Reading side-chain swaps in a nanobody against eIF1

The starting design is a 121-residue nanobody that sits against a largely helical surface of eukaryotic translation initiation factor eIF1, using all three CDR loops and part of its framework.

Target sequence: MVGGGLEDPFADAIKGADDDVQDGLVHIRIQQRNGRKTLTTVQGLSAEYDLKKIVRACKKEFACNGTVIEHPEYGEVLQLQGDQRENICQWLTKSGLAKPDQLKVHGF

Starting design: QVQLQESGGGLVQPGGSLRLSCAASGFTLEYANMYWVRQAPEKGLEWVSTINAFGLPTYYKESVKGRFTVSRDNAKNTLYLQMNSLKPEDAAQYYCATHEFTSSGRKEEYRGQGTQVTVSS

Predicted starting complex, target first:
Amino acid sequence: MVGGGLEDPFADAIKGADDDVQDGLVHIRIQQRNGRKTLTTVQGLSAEYDLKKIVRACKKEFACNGTVIEHPEYGEVLQLQGDQRENICQWLTKSGLAKPDQLKVHGF
Amino acid sequence: QVQLQESGGGLVQPGGSLRLSCAASGFTLEYANMYWVRQAPEKGLEWVSTINAFGLPTYYKESVKGRFTVSRDNAKNTLYLQMNSLKPEDAAQYYCATHEFTSSGRKEEYRGQGTQVTVSS
């Protein structure tokens, strides 16, 4: 068996530039009101991302309404209509925008 | 499946310009962080530029700042690298690259086959 390190030169090159844009937790919360309308909020996405464009992409990809809101404590927060917890987690990870272990899904 | 194909390389004189293209398929380029890397003969891969998801911010290796501009055309699902004031040290095989995360958190990286840039008088 021929020994040889399997090096990925792209991993080394990318490590030297920017590791990951998302470096903190993304908090995903759901709010239900009297059993009528469910809202999903996404808090903590990197300030380097354009949240208005992200919400536009989410509205298209999840077929839902959404907006960016200003929260007194958390700043800008993505708000989506419906229970989008699974959709947003899958989309963020598949798009490479956040790792699964950076996603914290909260109950209400 | 993610596929990337670079083009636009060629032979240019010092001080000249080239625009590289990276056609993407199998994913929406706008939603991804995209990278340009290069490899000169007998040297390792070197990061050149990053454009974050949705087009901003952009980042550049110090030696190319002010000369290179990364951009994308979302309607064409295509990434670009405009290279101006080319120097002999810029000669390399240029690759575009991206990544996804698996459900287990593993980073999967993708690149094209590259396009050659040669700078000579």

Numbering is sequential along each chain and follows no antibody scheme. The binder's framework residues V37, L45, Y95 and R111 gather around target F10. Binder Y31 and F54 lie against target A57 and W91, CDR2 meets target E48, and CDR3 runs along target T93 to K99.

Each design below is made from the best one so far, called the baseline, and compared with it. All structures and outcomes here are computed predictions, with no experimental test behind them.

The first design carries A32N in CDR1, where alanine only grazes target S95. Relative to the baseline, the swap is predicted to make a far poorer binder. No reliable pose emerges, but the site may lack room for a larger, polar side chain.

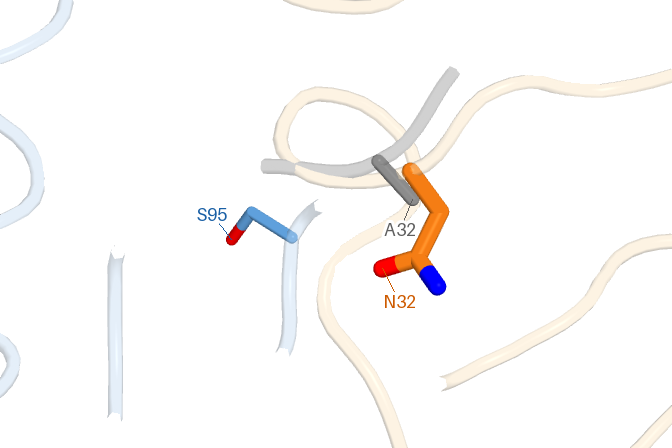
A32N near target S95, with the old side chain gray, the new one orange and target residues blue. Only one of the repeated predictions is pictured each time, with dashes for its possible hydrogen bonds; the text goes by what most predictions agree on, which may be fewer bonds.

H99T replaces a CDR3 histidine that hydrogen-bonds to the backbone of target G96. Predicted affinity is severely compromised. The variant cannot be placed with confidence; threonine may be too short to reach where histidine does.

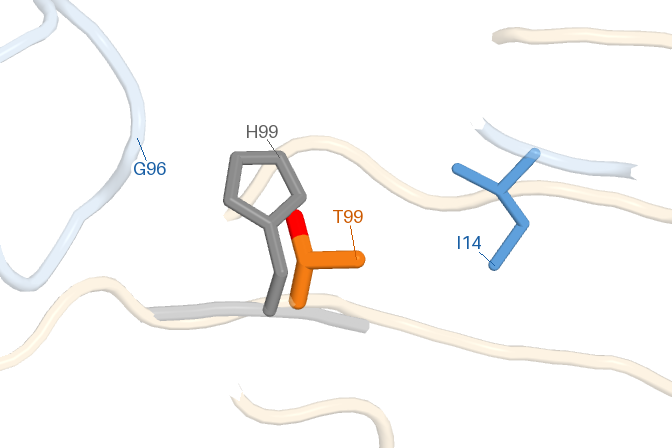
H99T with target I14 and G96.

Y31K and H99Q come together. The tyrosine rests on target A57, E61 and W91 and hydrogen-bonds to E61, while the histidine bonds to target G96. The modelled interaction loses much of its strength against the baseline. Losing two rings may be costly, but without a dependable pose neither swap can be singled out.

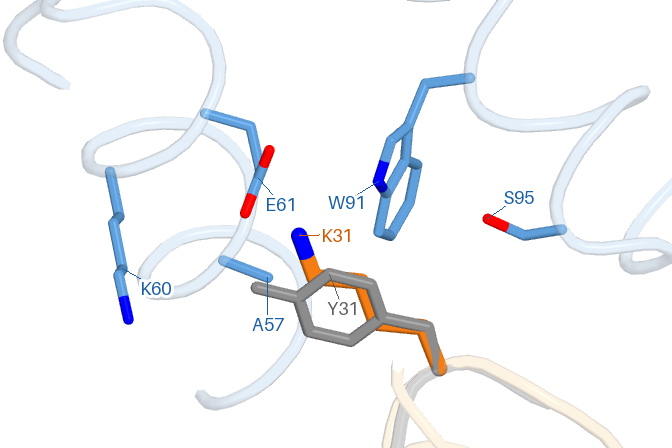
Y31K laid onto the earlier pose, with target A57, K60, E61, W91 and S95.

N52R changes a CDR2 asparagine that hydrogen-bonds to target E48. It is predicted to be beneficial for binding. Arginine forms salt bridges with target D18 and E48, bonds to the D18 backbone and lies against target V21. Its length and positive charge probably suit this acidic patch. N52R joins the baseline.

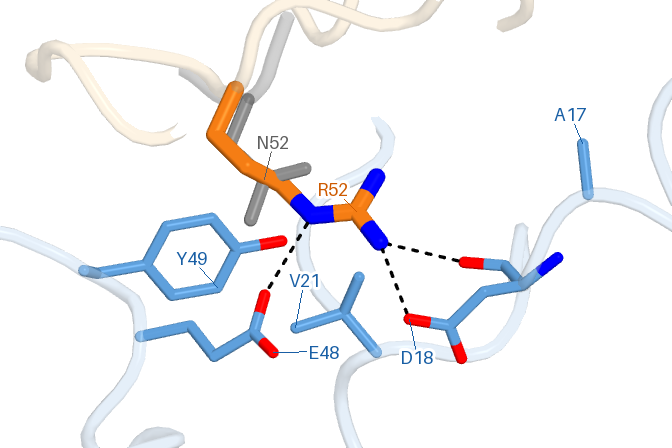
N52R with target A17, D18, V21, E48 and Y49.

E100I replaces a CDR3 glutamate that leans on target K94 and forms a salt bridge with it. The computed call is far worse. There is no trustworthy pose to inspect, though a side chain that branches next to the backbone may fit this loop badly.

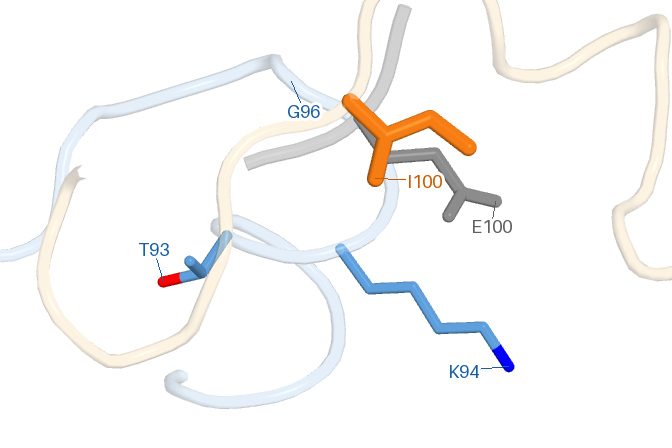
E100I with target T93, K94 and G96.

The next design pairs Y35I with F101D. Binder Y35 touches target I14 and D19. Binder F101 shares a backbone hydrogen bond with target T93 and nestles against target T93, G96, A98 and K99. The pair is predicted to make a much poorer binder, and its placement is uncertain. Removing aromatic packing at either site could be responsible.

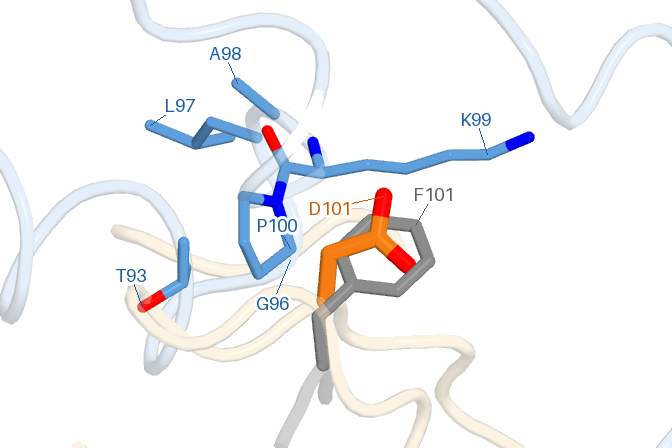
F101D laid onto the earlier pose, with target T93 and G96 through P100.

E100S and E109V replace two CDR3 glutamates. The first pairs with target K94, and the second touches target A11 while sitting near the like charge of target D19. Predicted affinity is greatly improved. S100 still touches target K94, and V109 meets target F10 and A11. Binder H99 adds contact with target I14 and a hydrogen bond to target D18, while binder R52 bonds to the backbone of target A17. Less repulsion and more hydrophobic packing plausibly outweigh the lost salt bridge, although neither swap is isolated. Both are carried forward.

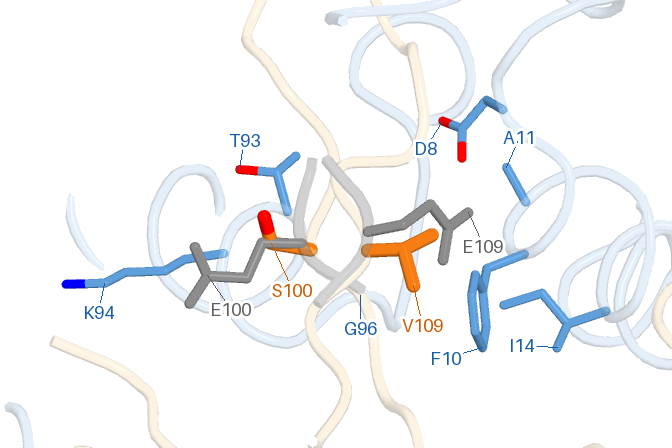
E109V and E100S with target D8, F10, A11, I14, T93, K94 and G96.

S100T and F101L alter the serine beside target K94 and the ring lying on target T93, G96, A98 and K99. The modelled interaction is far weaker than the baseline's and has no convincing pose. Threonine branches as isoleucine does, which may be the trouble at position 100, but the missing ring could also contribute.

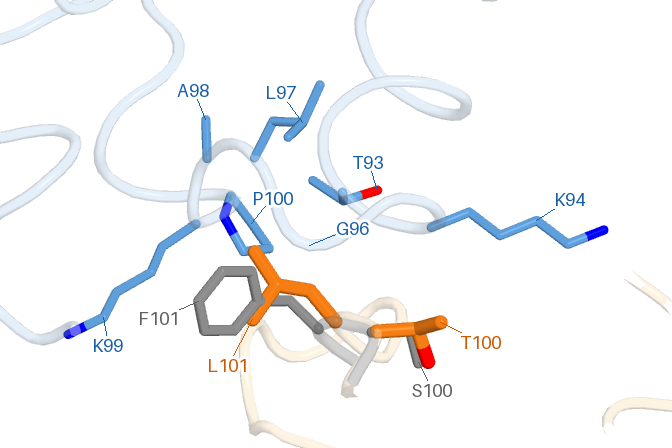
F101L and S100T laid onto the earlier pose, with target T93, K94 and G96 through P100.

Y31H changes the tyrosine that contacts target A57, E61 and W91. It is expected to be about neutral for binding, and the baseline stays. Histidine keeps target A57 and W91 but loses E61, while binder F54 picks up target L97. This suggests that the ring matters more than the hydrogen bond.

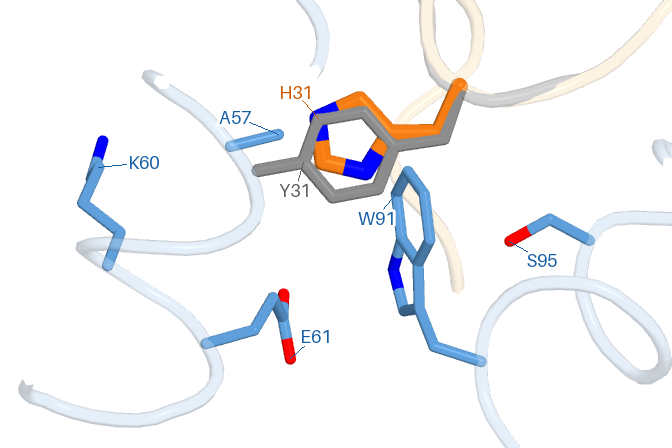
Y31H with target A57, K60, E61, W91 and S95.

N33I and T102L replace a CDR1 asparagine hydrogen-bonded to target Y49 and a CDR3 threonine that brushes target P100. The prediction comes out far worse. I33 loses that bond and sits against target D18, while L102 remains peripheral. Some contacts appear elsewhere, but binder Y31, Y35 and R52 lose hydrogen bonds. A hydrophobic group beside a charge is a plausible cause, though the swaps are not separated.

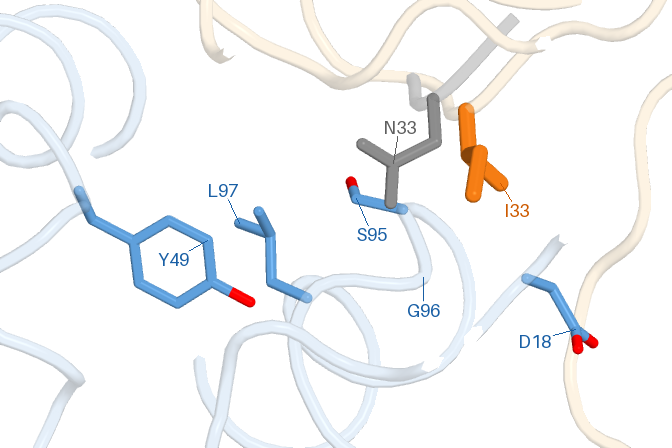
N33I with target D18, Y49, S95, G96 and L97.

Y31L returns to the tyrosine on target A57, E61 and W91. Relative to the baseline, it gives a poorer predicted binder. Leucine retains only target W91. Binder E30 gains a salt bridge to target K53, but binder N33 and R52 lose polar contacts. Leucine probably cannot span the patch as a flat ring does.

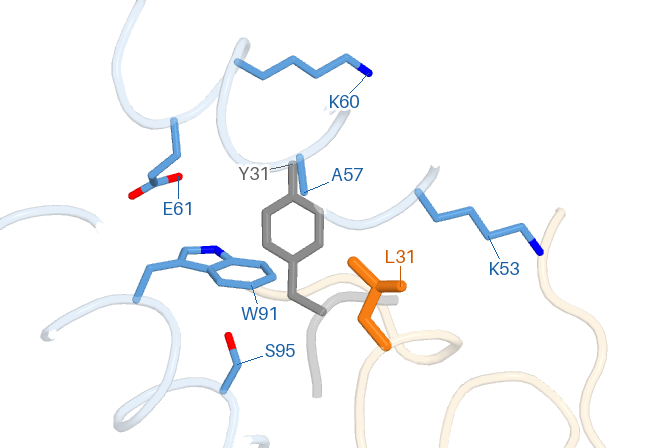
Y31L with target K53, A57, K60, E61, W91 and S95.

Y35H comes with F101S. In this baseline the tyrosine touches target I14 and hydrogen-bonds to target D18, and the phenylalanine covers target T93, G96, A98 and K99. Computed affinity is heavily compromised. H35 keeps the tyrosine's partners and adds target A17, whereas S101 hardly reaches target T93. The pose shifts, and binder N33 and R52 lose polar contacts. The pattern points toward position 101 without proving it.

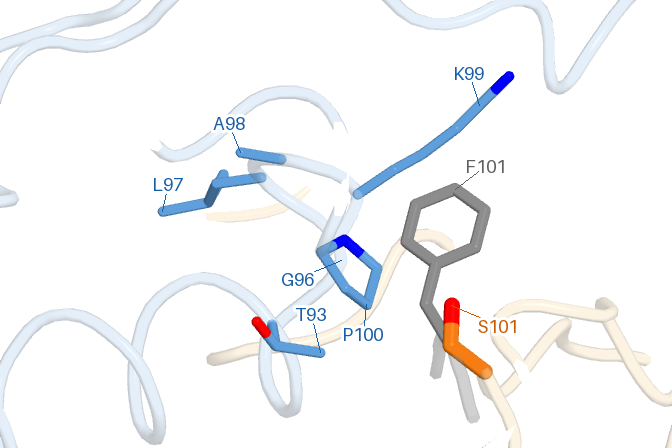
F101S with target T93 and G96 through P100.

G105W replaces a CDR3 glycine in faint contact with target K99 and P100. The predicted interaction loses a great deal of strength. No pose is well supported; tryptophan may be too bulky, or the loop may need glycine's flexibility.

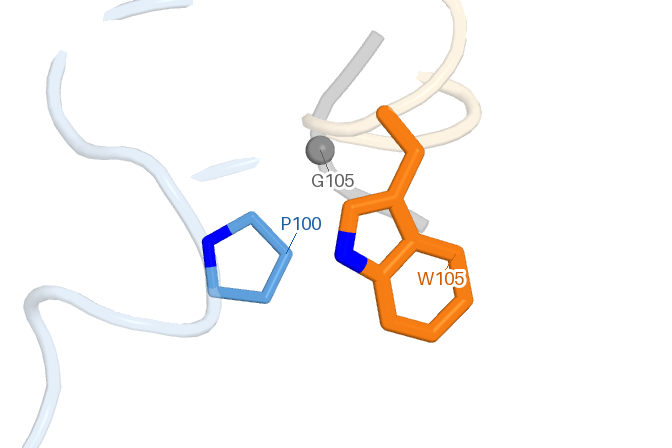
G105W laid onto the earlier pose, with target P100.

Y31N and R106T change the tyrosine on target A57, E61 and W91 and a CDR3 arginine that skims target G3 and G4. Together they are predicted to be detrimental to binding. N31 keeps only target W91, T106 has no lasting contact, and binder N33 and W47 let go of target Y49 and A17, respectively. This fits a preference for a ring at position 31, although R106T may share the cost.

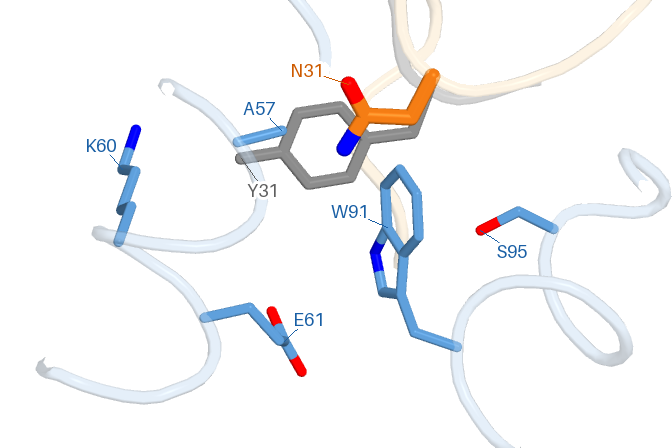
Y31N with target A57, K60, E61, W91 and S95.

R52F replaces the arginine that bridges target D18 and E48, bonds to the backbone of target A17 and touches target V21. The computed call is worse. Phenylalanine rests on target V21 and E48, and binder N33 loses its bond to target Y49. A new salt bridge from binder K107 to target D19 apparently fails to make up for the charge pairing lost at position 52.

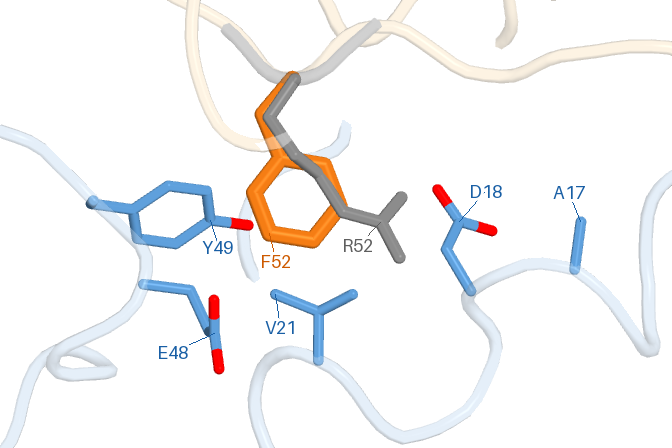
R52F with target A17, D18, V21, E48 and Y49.

L56G removes a CDR2 side chain with no consistent target contact. It is predicted to make the nanobody a better binder. Glycine only grazes target E48, but nearby binder F54 gains packing with target Y49 and L97 and a backbone hydrogen bond with target D50. Meanwhile binder R52 loses its bond to target A17, and binder H99 and K107 lose polar links to target D18. Glycine may let the loop settle closer to the target. L56G enters the baseline.

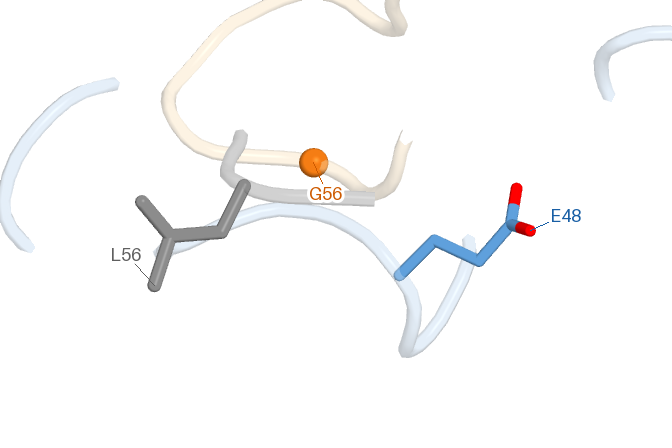
L56G with target E48.

F101L, now alone, changes the ring on target G96, A98 and K99. Modelled affinity is compromised. Leucine keeps the backbone bond to target T93 and touches target T93, G96 and K99, but misses A98, and binder H99 stops packing against target G96. An aromatic ring seems to cover this surface better.

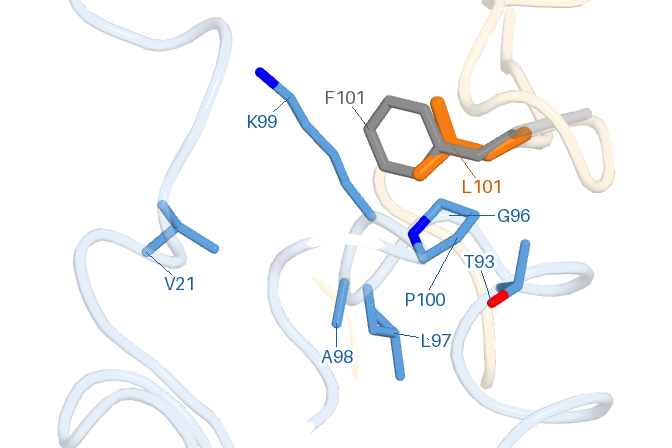
F101L with target V21, T93 and G96 through P100.

F101Y and T102D alter that same ring and a threonine lightly touching target T93 and P100. The predicted interaction keeps roughly the strength of the baseline, which stays in place. Tyrosine reproduces the phenylalanine's contacts, D102 stays at the edge, and binder Y59 adds packing against target E48. Keeping the ring probably preserves the fit.

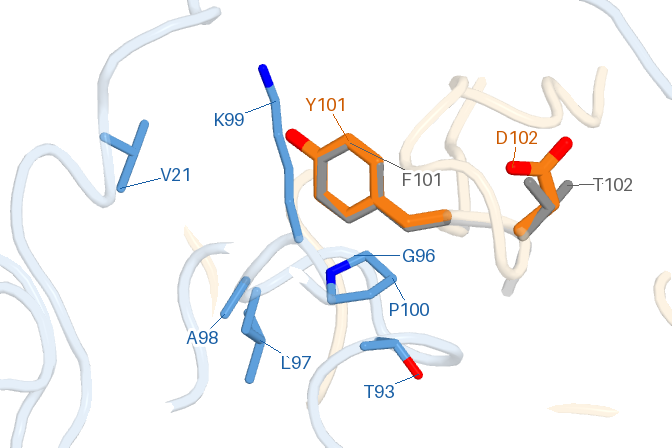
F101Y and T102D with target V21, T93 and G96 through P100.

The best design in the series carries N52R, L56G, E100S and E109V. It is predicted to bind far better than the start, with a confidently modelled interface.

Final design: QVQLQESGGGLVQPGGSLRLSCAASGFTLEYANMYWVRQAPEKGLEWVSTIRAFGGPTYYKESVKGRFTVSRDNAKNTLYLQMNSLKPEDAAQYYCATHSFTSSGRKEVYRGQGTQVTVSS

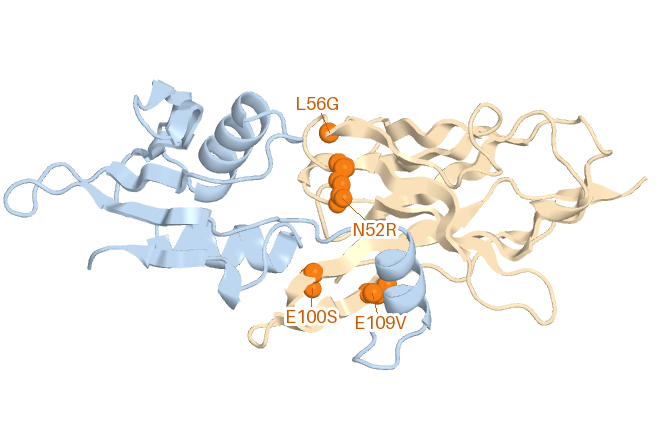
The whole final complex, with the target pale blue, the binder pale orange and side chains that differ from the start as orange spheres.

Against eIF1, the predictions favor aromatic rings at binder position 31, against target A57 and W91, and at 101, against target G96, A98 and K99. Tyrosine or histidine serves at 31, and phenylalanine or apparently tyrosine at 101. Binder F54 and the framework around target F10 also carry the modelled interface, though no swap tests them.

They also favor arginine at binder position 52, facing acidic target E48, and glycine at 56. Serine at 100 and valine at 109 are favored as a pair, removing negative charge and extending the packing on target F10. Binder A32, H99 and G105 are best kept, and probably N33 too. The predictions argue against removing the rings at 31 and 101, adding bulk at 32 or 105, or placing a side chain that branches near the backbone at 100.